Substitutions in a minibinder directed at the TrpR-related protein YerC/YecD

The binder covered a mostly helical surface of YerC/YecD, a TrpR-related protein from Bacillota. On this surface, a tyrosine and the small side chains of threonine, alanine and serine lay beside a basic patch of lysine, arginine and histidine.

Target sequence: MCAKRSGDPAIEQLLEAIIKLQSIEECYDFFEELTTPKELQALSQRLEVAKLLLNGNTYMEIEAETGASTAIISRVKRILHNGNGSYRLMLNRLEQQSQ

Starting binder sequence: SKKLSRKEKRRIFRREMARIVRDLIEMLDEIVEELGDSEKEFVDPLNTFIDILIELLEFLEAEDQ

Modelled complex:
């Protein structure tokens, strides 16, 4: 989804807007206008699923904790294994902020 | 006398099948992770099979209406 990968200027514009957010408050405001509550919940759910998978939780535990379907959990697990490492990178950065 | 309606029997069957399919998906995802890139000819068909199982699971679970 980088500018050089997609070639779609509208996607690049969105990503540049996201990069320019400067606080959690700006993020709340922007995503409240950009997305539905359900869309944002789905995005947040995928990140939590990735976190719990890296922690070694079973699918049953993750379903109980997050409400995510087995389909979502399986897809995220395959991305963690076969993806570009972005989930790991971002979760690592978030963990360092929490001290 | 255990007289379950046809709808109740179907719901029980779908629930039990969904449970089995969920367990299978998890086991196969584990196998794929352990095989890694060195077994790509084996991994690609396994991922295709897992995708089919996910479609089956979504069908089995869609009857919660």
């Amino acid at each position: 989804m980088c500018a050089k990968r997609s070639g779609d200027p509208a996607i690049e514009q969105l990503l540049e807007a996201i990069i320019k957010l400067q606080s959690i408050e700006e993020c709340y405001d922007f995503f409240e206008e950009l997305t539905t509550p359900k869309e944002l919940q789905a995005l947040s759910q995928r990140l939590e699923v990735a976190k719990l998978l890296l922690n070694g939780n079973t699918y049953m535990e993750i379903e109980a904790e997050t409400g995510a379907s087995t389909a979502i959990i399986s897809r995220v697990k395959r991305i963690l294994h076969n993806g570009n490492g972005s989930y790991r990178l971002m979760l690592n950065r978030l963990e360092q902020q929490s001290q | 006398s255990k007289k379950l309606s046809r709808k109740e029997k179907r719901r029980i069957f779908r629930r039990e099948m969904a449970r089995i399919v969920r367990d299978l998906i998890e086991m196969l995802d584990e196998i794929v992770e352990e095989l890694g890139d060195s077994e790509k000819e084996f991994v690609d068909p396994l991922n295709t099979f897992i995708d089919i199982l996910i479609e089956l699971l979504e069908f089995l679970e869609a009857e919660d209406q």

All structures and effects on binding described here came from computation, not from experiment.

In the binder's first helix, Ile25 rested against target Thr70, and Glu26 and Asp29 both lay against target Tyr59. Glu26 hydrogen-bonded to that tyrosine's backbone, and Asp29 to the tyrosine and to target Ser74. Binder Glu30 and Glu33 formed salt bridges with target Lys77, and Glu33 also met target His81. In the second helix, Asp51 paired with target Arg78, Ile54 contacted target Ala71, and Leu57 contacted target Thr70. A script chose the substitutions, making each mutant from the best binder up to that point, termed the parent sequence.

The form of the binder with glutamate in place of Asp29 was predicted to grip the target far less tightly. Aspartate had hydrogen-bonded to target Tyr59 and Ser74, whereas the mutant could not be placed reliably. Glutamate keeps the charge but adds a methylene group, suggesting that reach mattered at this site.

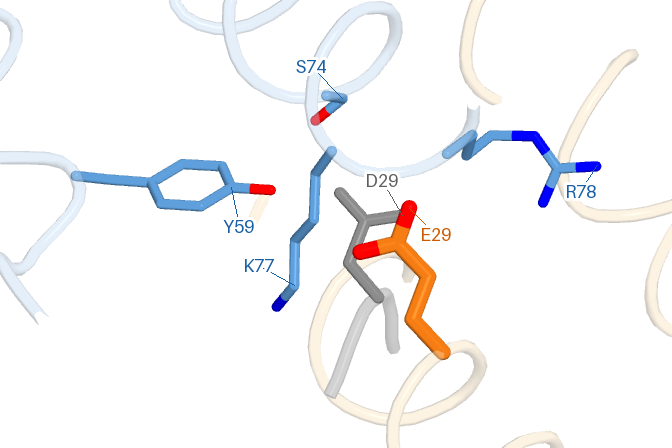
Glutamate in place of binder Asp29 near target Tyr59, Ser74, Lys77 and Arg78, with the old side chain gray, the new one orange and target residues blue. Only one of the repeated predictions is pictured each time, with dashes for its possible hydrogen bonds; some don't hold up in repeat predictions, and the text doesn't count them.

Following the introduction of arginine in place of Glu16, the binder was expected to bind about as strongly as before. Neither side chain at this first-helix position made lasting contact with the target, which probably explained why reversing the charge mattered little. The parent sequence was retained.

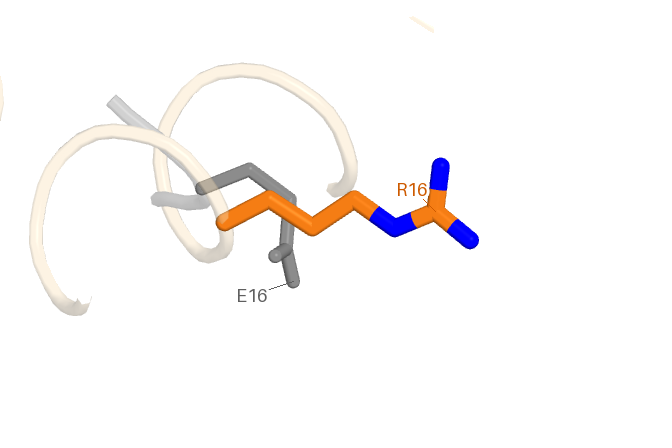
Arginine in place of binder Glu16, with no target residue close enough to be drawn.

Next to the parent sequence, the mutant with threonine in place of Ile25, glutamine in place of Asn47 and histidine in place of Leu57 was predicted to bind far worse. Ile25 and Leu57 had both pressed against target Thr70, while Asn47 had grazed target Arg78. No dependable binding mode emerged. Reduced hydrophobic cover of Thr70 may have contributed, but the substitutions were not separated.

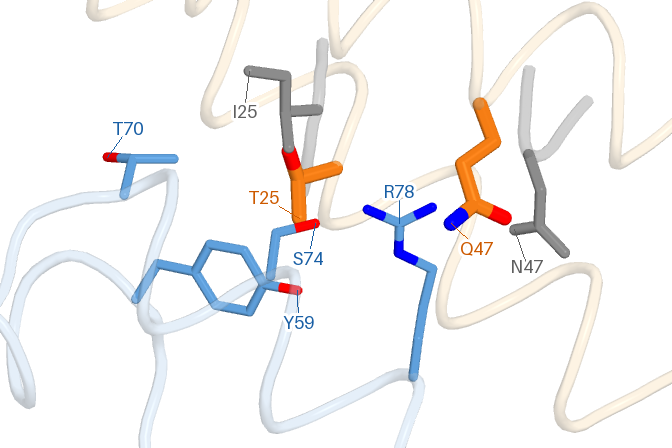
Threonine in place of binder Ile25 and glutamine in place of Asn47, overlaid on the earlier pose near target Tyr59, Thr70, Ser74 and Arg78.

With glutamate in place of Asp29 and proline in place of Lys40, the binder had a far weaker modelled grip and no well-defined position. Lys40, in the second helix, had made no consistent target contact. Proline can disturb a helix, but the change at Asp29, the partner of target Tyr59 and Ser74, had already caused a large loss alone.

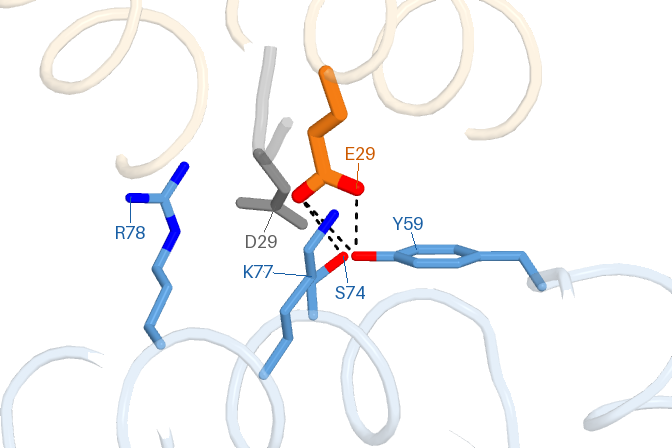
Glutamate in place of binder Asp29 beside target Tyr59, Ser74, Lys77 and Arg78.

After valine was put in place of Glu26, the binder was computed to bind more weakly. Glutamate had lain against target Tyr59 and hydrogen-bonded to its backbone, and the mutant's placement was uncertain. The short, nonpolar valine side chain cannot make that bond, a plausible reason for the loss.

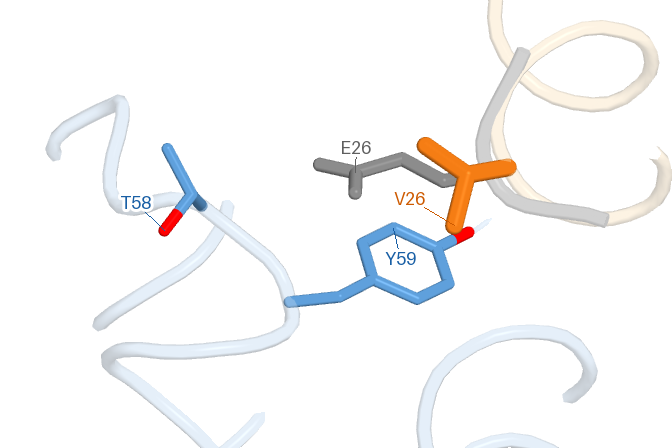
Valine in place of binder Glu26 beside target Thr58 and Tyr59.

Compared with the parent sequence, the mutant with alanine in place of Arg22, lysine in place of Glu33 and leucine in place of Ile50 had far worse predicted binding. Arg22 had only brushed target Glu63 and Thr70, as had Ile50 target Ser74 and Arg78, but Glu33 had paired with target Lys77. No convincing complex was obtained. Repulsion between the two lysines was a possible cause, although the other changes could have contributed.

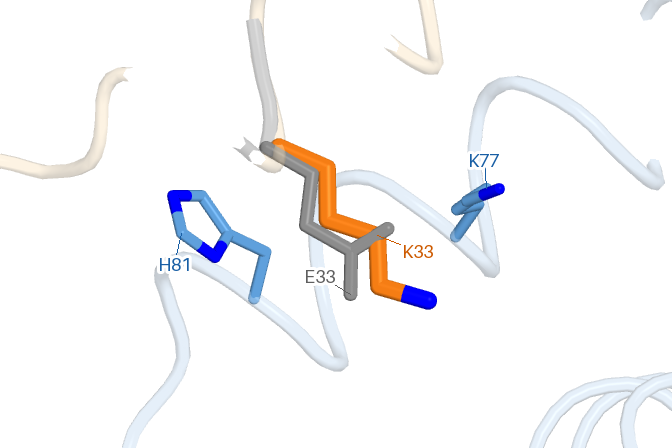
Lysine in place of binder Glu33, superimposed on the earlier pose beside target Lys77 and His81.

The form with arginine in place of Glu33 and glutamine in place of Asn47 was expected to hold the target far less tightly. It too lacked a reliable placement. A positive side chain had again replaced a partner of target Lys77, consistent with repulsion. However, the change at Asn47, near target Arg78, had now appeared in two unfavorable mutants and could not be excluded.

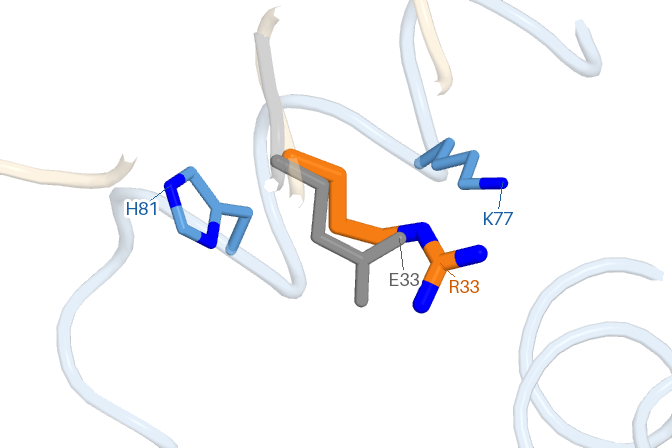
Arginine in place of binder Glu33, superimposed on the earlier pose beside target Lys77 and His81.

Following the introduction of glutamine in place of Asp51 and tryptophan in place of Ile54, predicted binding was far weaker. The original residues had supplied a salt bridge to target Arg78 and packing against target Ala71, respectively, and the mutant had no clear bound arrangement. The large indole ring may have crowded the surface around Ala71, though it was not tested alone.

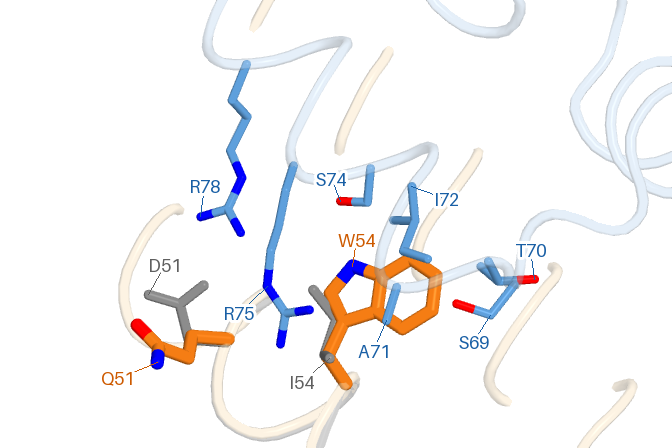
Glutamine in place of binder Asp51 and tryptophan in place of Ile54, overlaid on the earlier pose near target Thr70, Ala71, Ser74, Arg75 and Arg78.

Next to the parent sequence, still the starting design, the mutant with histidine in place of Leu57 was predicted to bind better. Histidine only skimmed target Thr70, where leucine had packed, but binder Arg22 now lay against target Tyr59 and Met60 and formed a salt bridge with target Glu63. The benefit may therefore have been indirect, through a shift in how the binder sat. This mutant became the parent sequence.

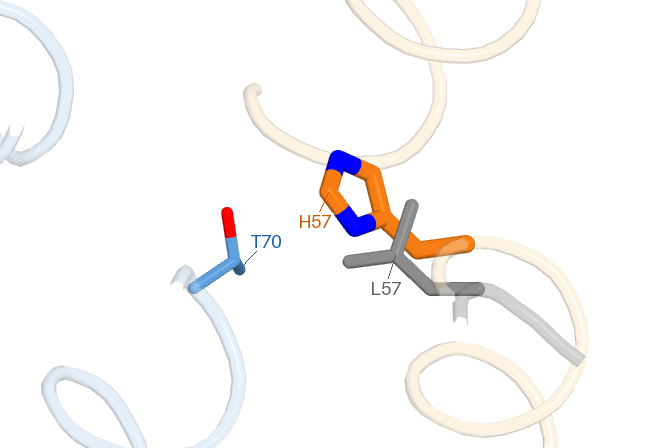
Histidine in place of binder Leu57 beside target Thr70.

The form with leucine in place of Ile25, aspartate in place of Glu26 and aspartate in place of Glu58 had a far looser computed grip. Ile25 had contacted target Thr70, Glu26 had met target Thr58 and Tyr59, and Glu58 had just reached target Ala71. Although each change was conservative, the mutant could not be positioned with confidence. A shorter acid at position 26 might have missed the Tyr59 backbone, but the individual effects were unresolved.

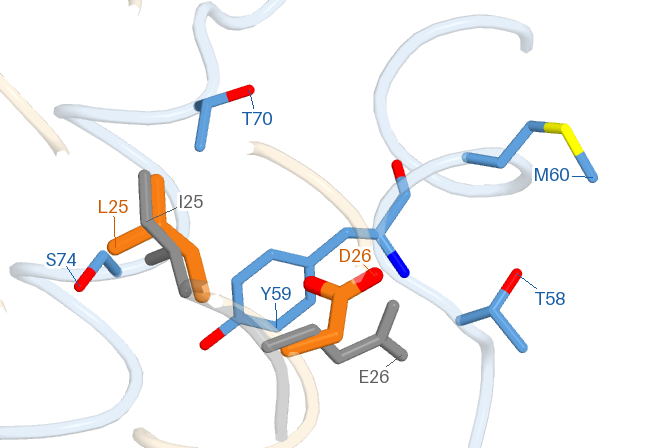
Leucine in place of binder Ile25 and aspartate in place of Glu26, overlaid on the earlier pose near target Thr58, Tyr59 and Thr70.

With isoleucine in place of Glu33 and valine in place of Ile50, the binder was expected to bind about as strongly as before. Ile33 gave up the salt bridge but packed against target Lys77 and His81, and Val50 settled against target Arg78, which Ile50 had only grazed. Nonpolar contact with these long side chains may have offset the lost charge pair. The parent sequence was unchanged.

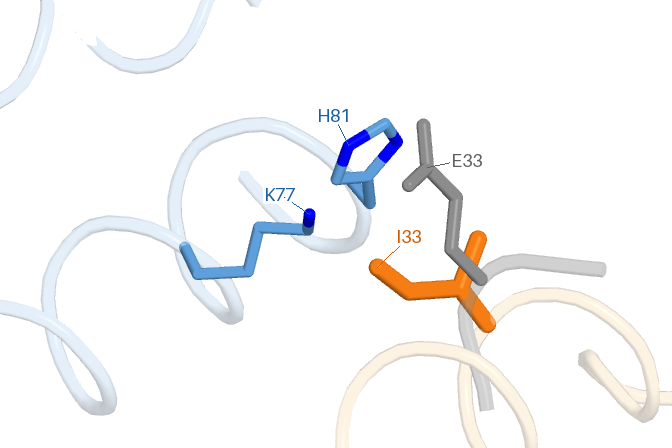
Isoleucine in place of binder Glu33 beside target Lys77 and His81.

Relative to the parent sequence, the mutant with tyrosine in place of Arg22, glutamate in place of Asp29 and lysine in place of Glu30 was computed to bind far worse. It yielded no trustworthy complex. The substitutions removed salt-bridge partners of target Glu63 and Lys77 and repeated the unfavorable lengthening at binder position 29, so several causes were plausible.

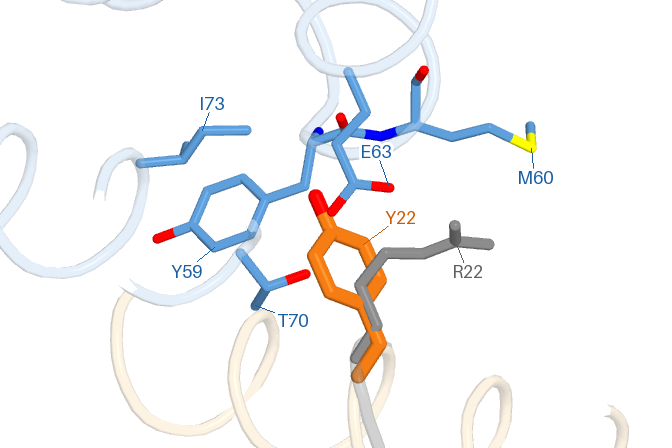
Tyrosine in place of binder Arg22, superimposed on the earlier pose near target Tyr59, Met60, Glu63 and Thr70.

The form with phenylalanine in place of Asp51 was predicted to grip the target far less tightly. Aspartate had paired with target Arg78, and the mutant's binding mode was undefined. A bulky aromatic ring may have suited this charged surface poorly, so the result did not establish that the salt bridge itself was needed.

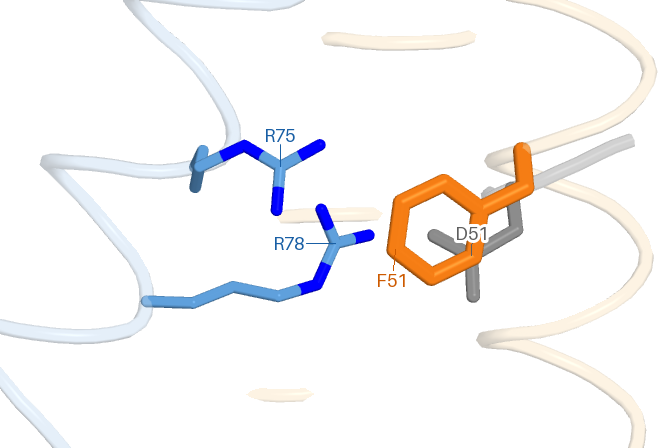
Phenylalanine in place of binder Asp51 beside target Arg75 and Arg78.

After isoleucine was put in place of Arg22, modelled binding was far weaker. Isoleucine still touched target Tyr59, Met60 and Glu63, but lost the salt bridge to Glu63 and the contact with target Thr70. Binder Asp29 also ceased to pack against target Ser74. New contacts from binder Arg19, Ile25 and His57 to target Met60, Tyr59 and Thr70, respectively, did not compensate, suggesting that arginine's charge and length were important.

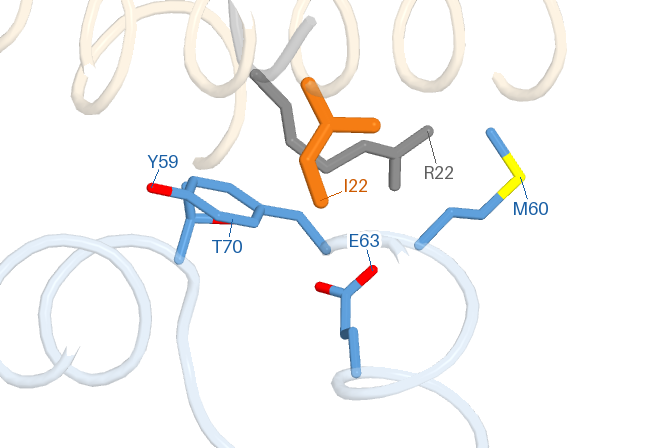
Isoleucine in place of binder Arg22 beside target Tyr59, Met60, Glu63 and Thr70.

Next to the parent sequence, the mutant with isoleucine in place of Glu33, glutamate in place of Pro45 and glutamine in place of Asp51 had better predicted binding. Ile33 again lay against target Lys77 and His81, while neither Glu45 nor Gln51 engaged the target steadily. Target Arg78 lost its salt bridge but gained a hydrogen bond with binder Asn47 and packing from binder Asp29, which no longer packed against target Ser74. Removing proline may have steadied the second helix, although no single substitution could be credited. All three entered the parent sequence.

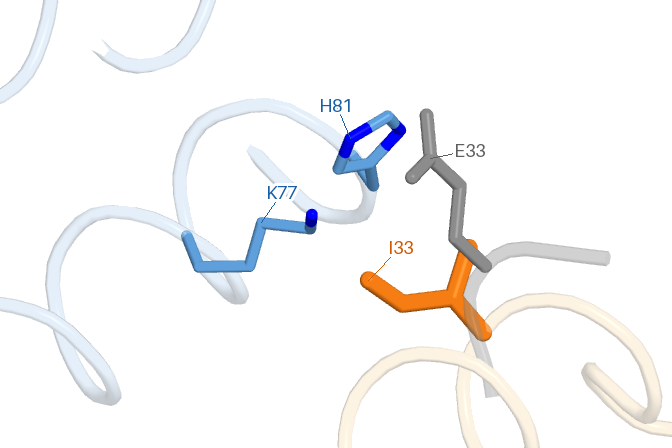
Isoleucine in place of binder Glu33, shown with target Lys77 and His81.

The form with aspartate in place of Glu30 and valine in place of Ile50 was computed to grip the target more tightly. Asp30 preserved the salt bridge to target Lys77, and Val50 lightly touched target Ser74 as well as Arg78. Binder Val32 took over from Asp29 in packing against that arginine. These small shifts did not clearly explain the gain. Both substitutions were carried forward.

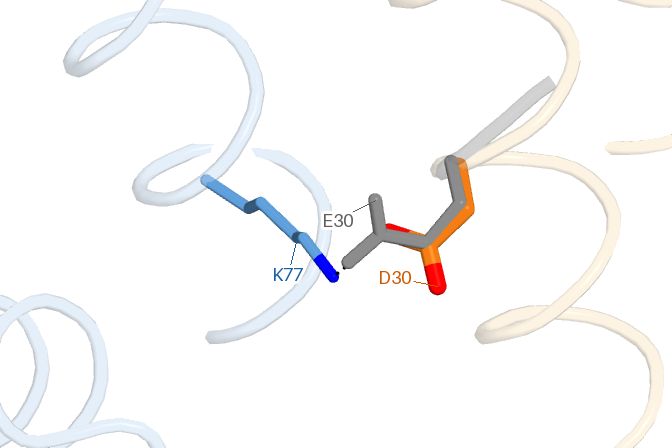
Aspartate in place of binder Glu30 beside target Lys77.

Following the introduction of leucine in place of Ile33, the binder was expected to bind about as strongly as before. Leucine kept isoleucine's contacts with target Lys77, Arg78 and His81, although binder Val32 lost its packing against Arg78. The site appeared to accept either branching pattern, and the parent sequence was retained.

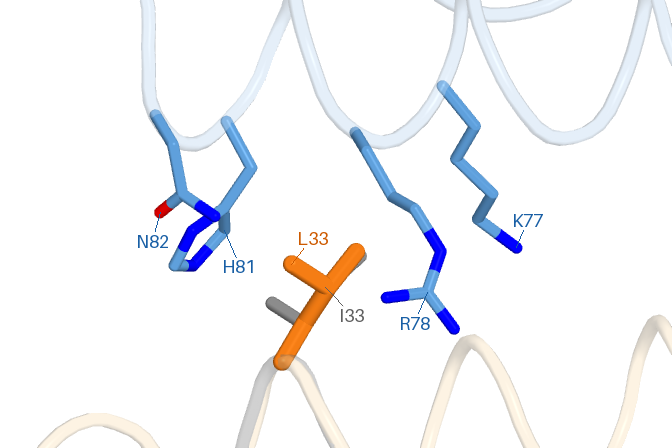
Leucine in place of binder Ile33 beside target Lys77, Arg78, His81 and Asn82.

The best design overall carried Asp30, Ile33, Glu45, Val50, Gln51 and His57. It was predicted to bind far better than the starting design, and its interface was modelled with confidence.

Final binder sequence: SKKLSRKEKRRIFRREMARIVRDLIEMLDDIVIELGDSEKEFVDELNTFVQILIELHEFLEAEDQ

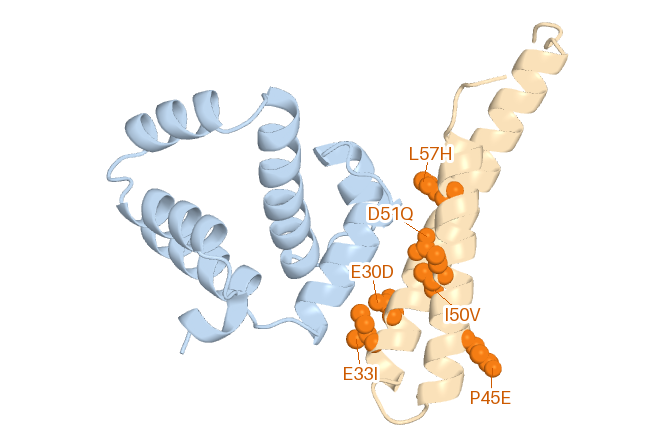
The final complex, with the target pale blue, the binder pale orange and side chains that differ from the start as orange spheres.

Taken together, the predictions favored an interface carried mainly by the binder's first helix. Position 22 was best served by arginine, which lay along target Tyr59 and Met60 and paired with target Glu63. Glutamate at 26 reached the target Tyr59 backbone, while the shorter aspartate at 29 hydrogen-bonded to target Tyr59 and Ser74 and, in the final design, paired with target Arg78. The target's basic patch was matched by an acid at binder position 30 and aliphatic side chains at 32 and 33. Binder Ile25 and Ile54 covered target Thr70 and Ala71, and polar Asn47 and His57 hydrogen-bonded to target Arg78 and Thr70, respectively.

In the binder, the predictions disfavored lengthening Asp29, putting short hydrophobic residues at 22 or 26, and placing phenylalanine at 51. Positive charge at 30 or 33 and tryptophan at 54 also appeared best avoided, although that evidence came only from combined substitutions.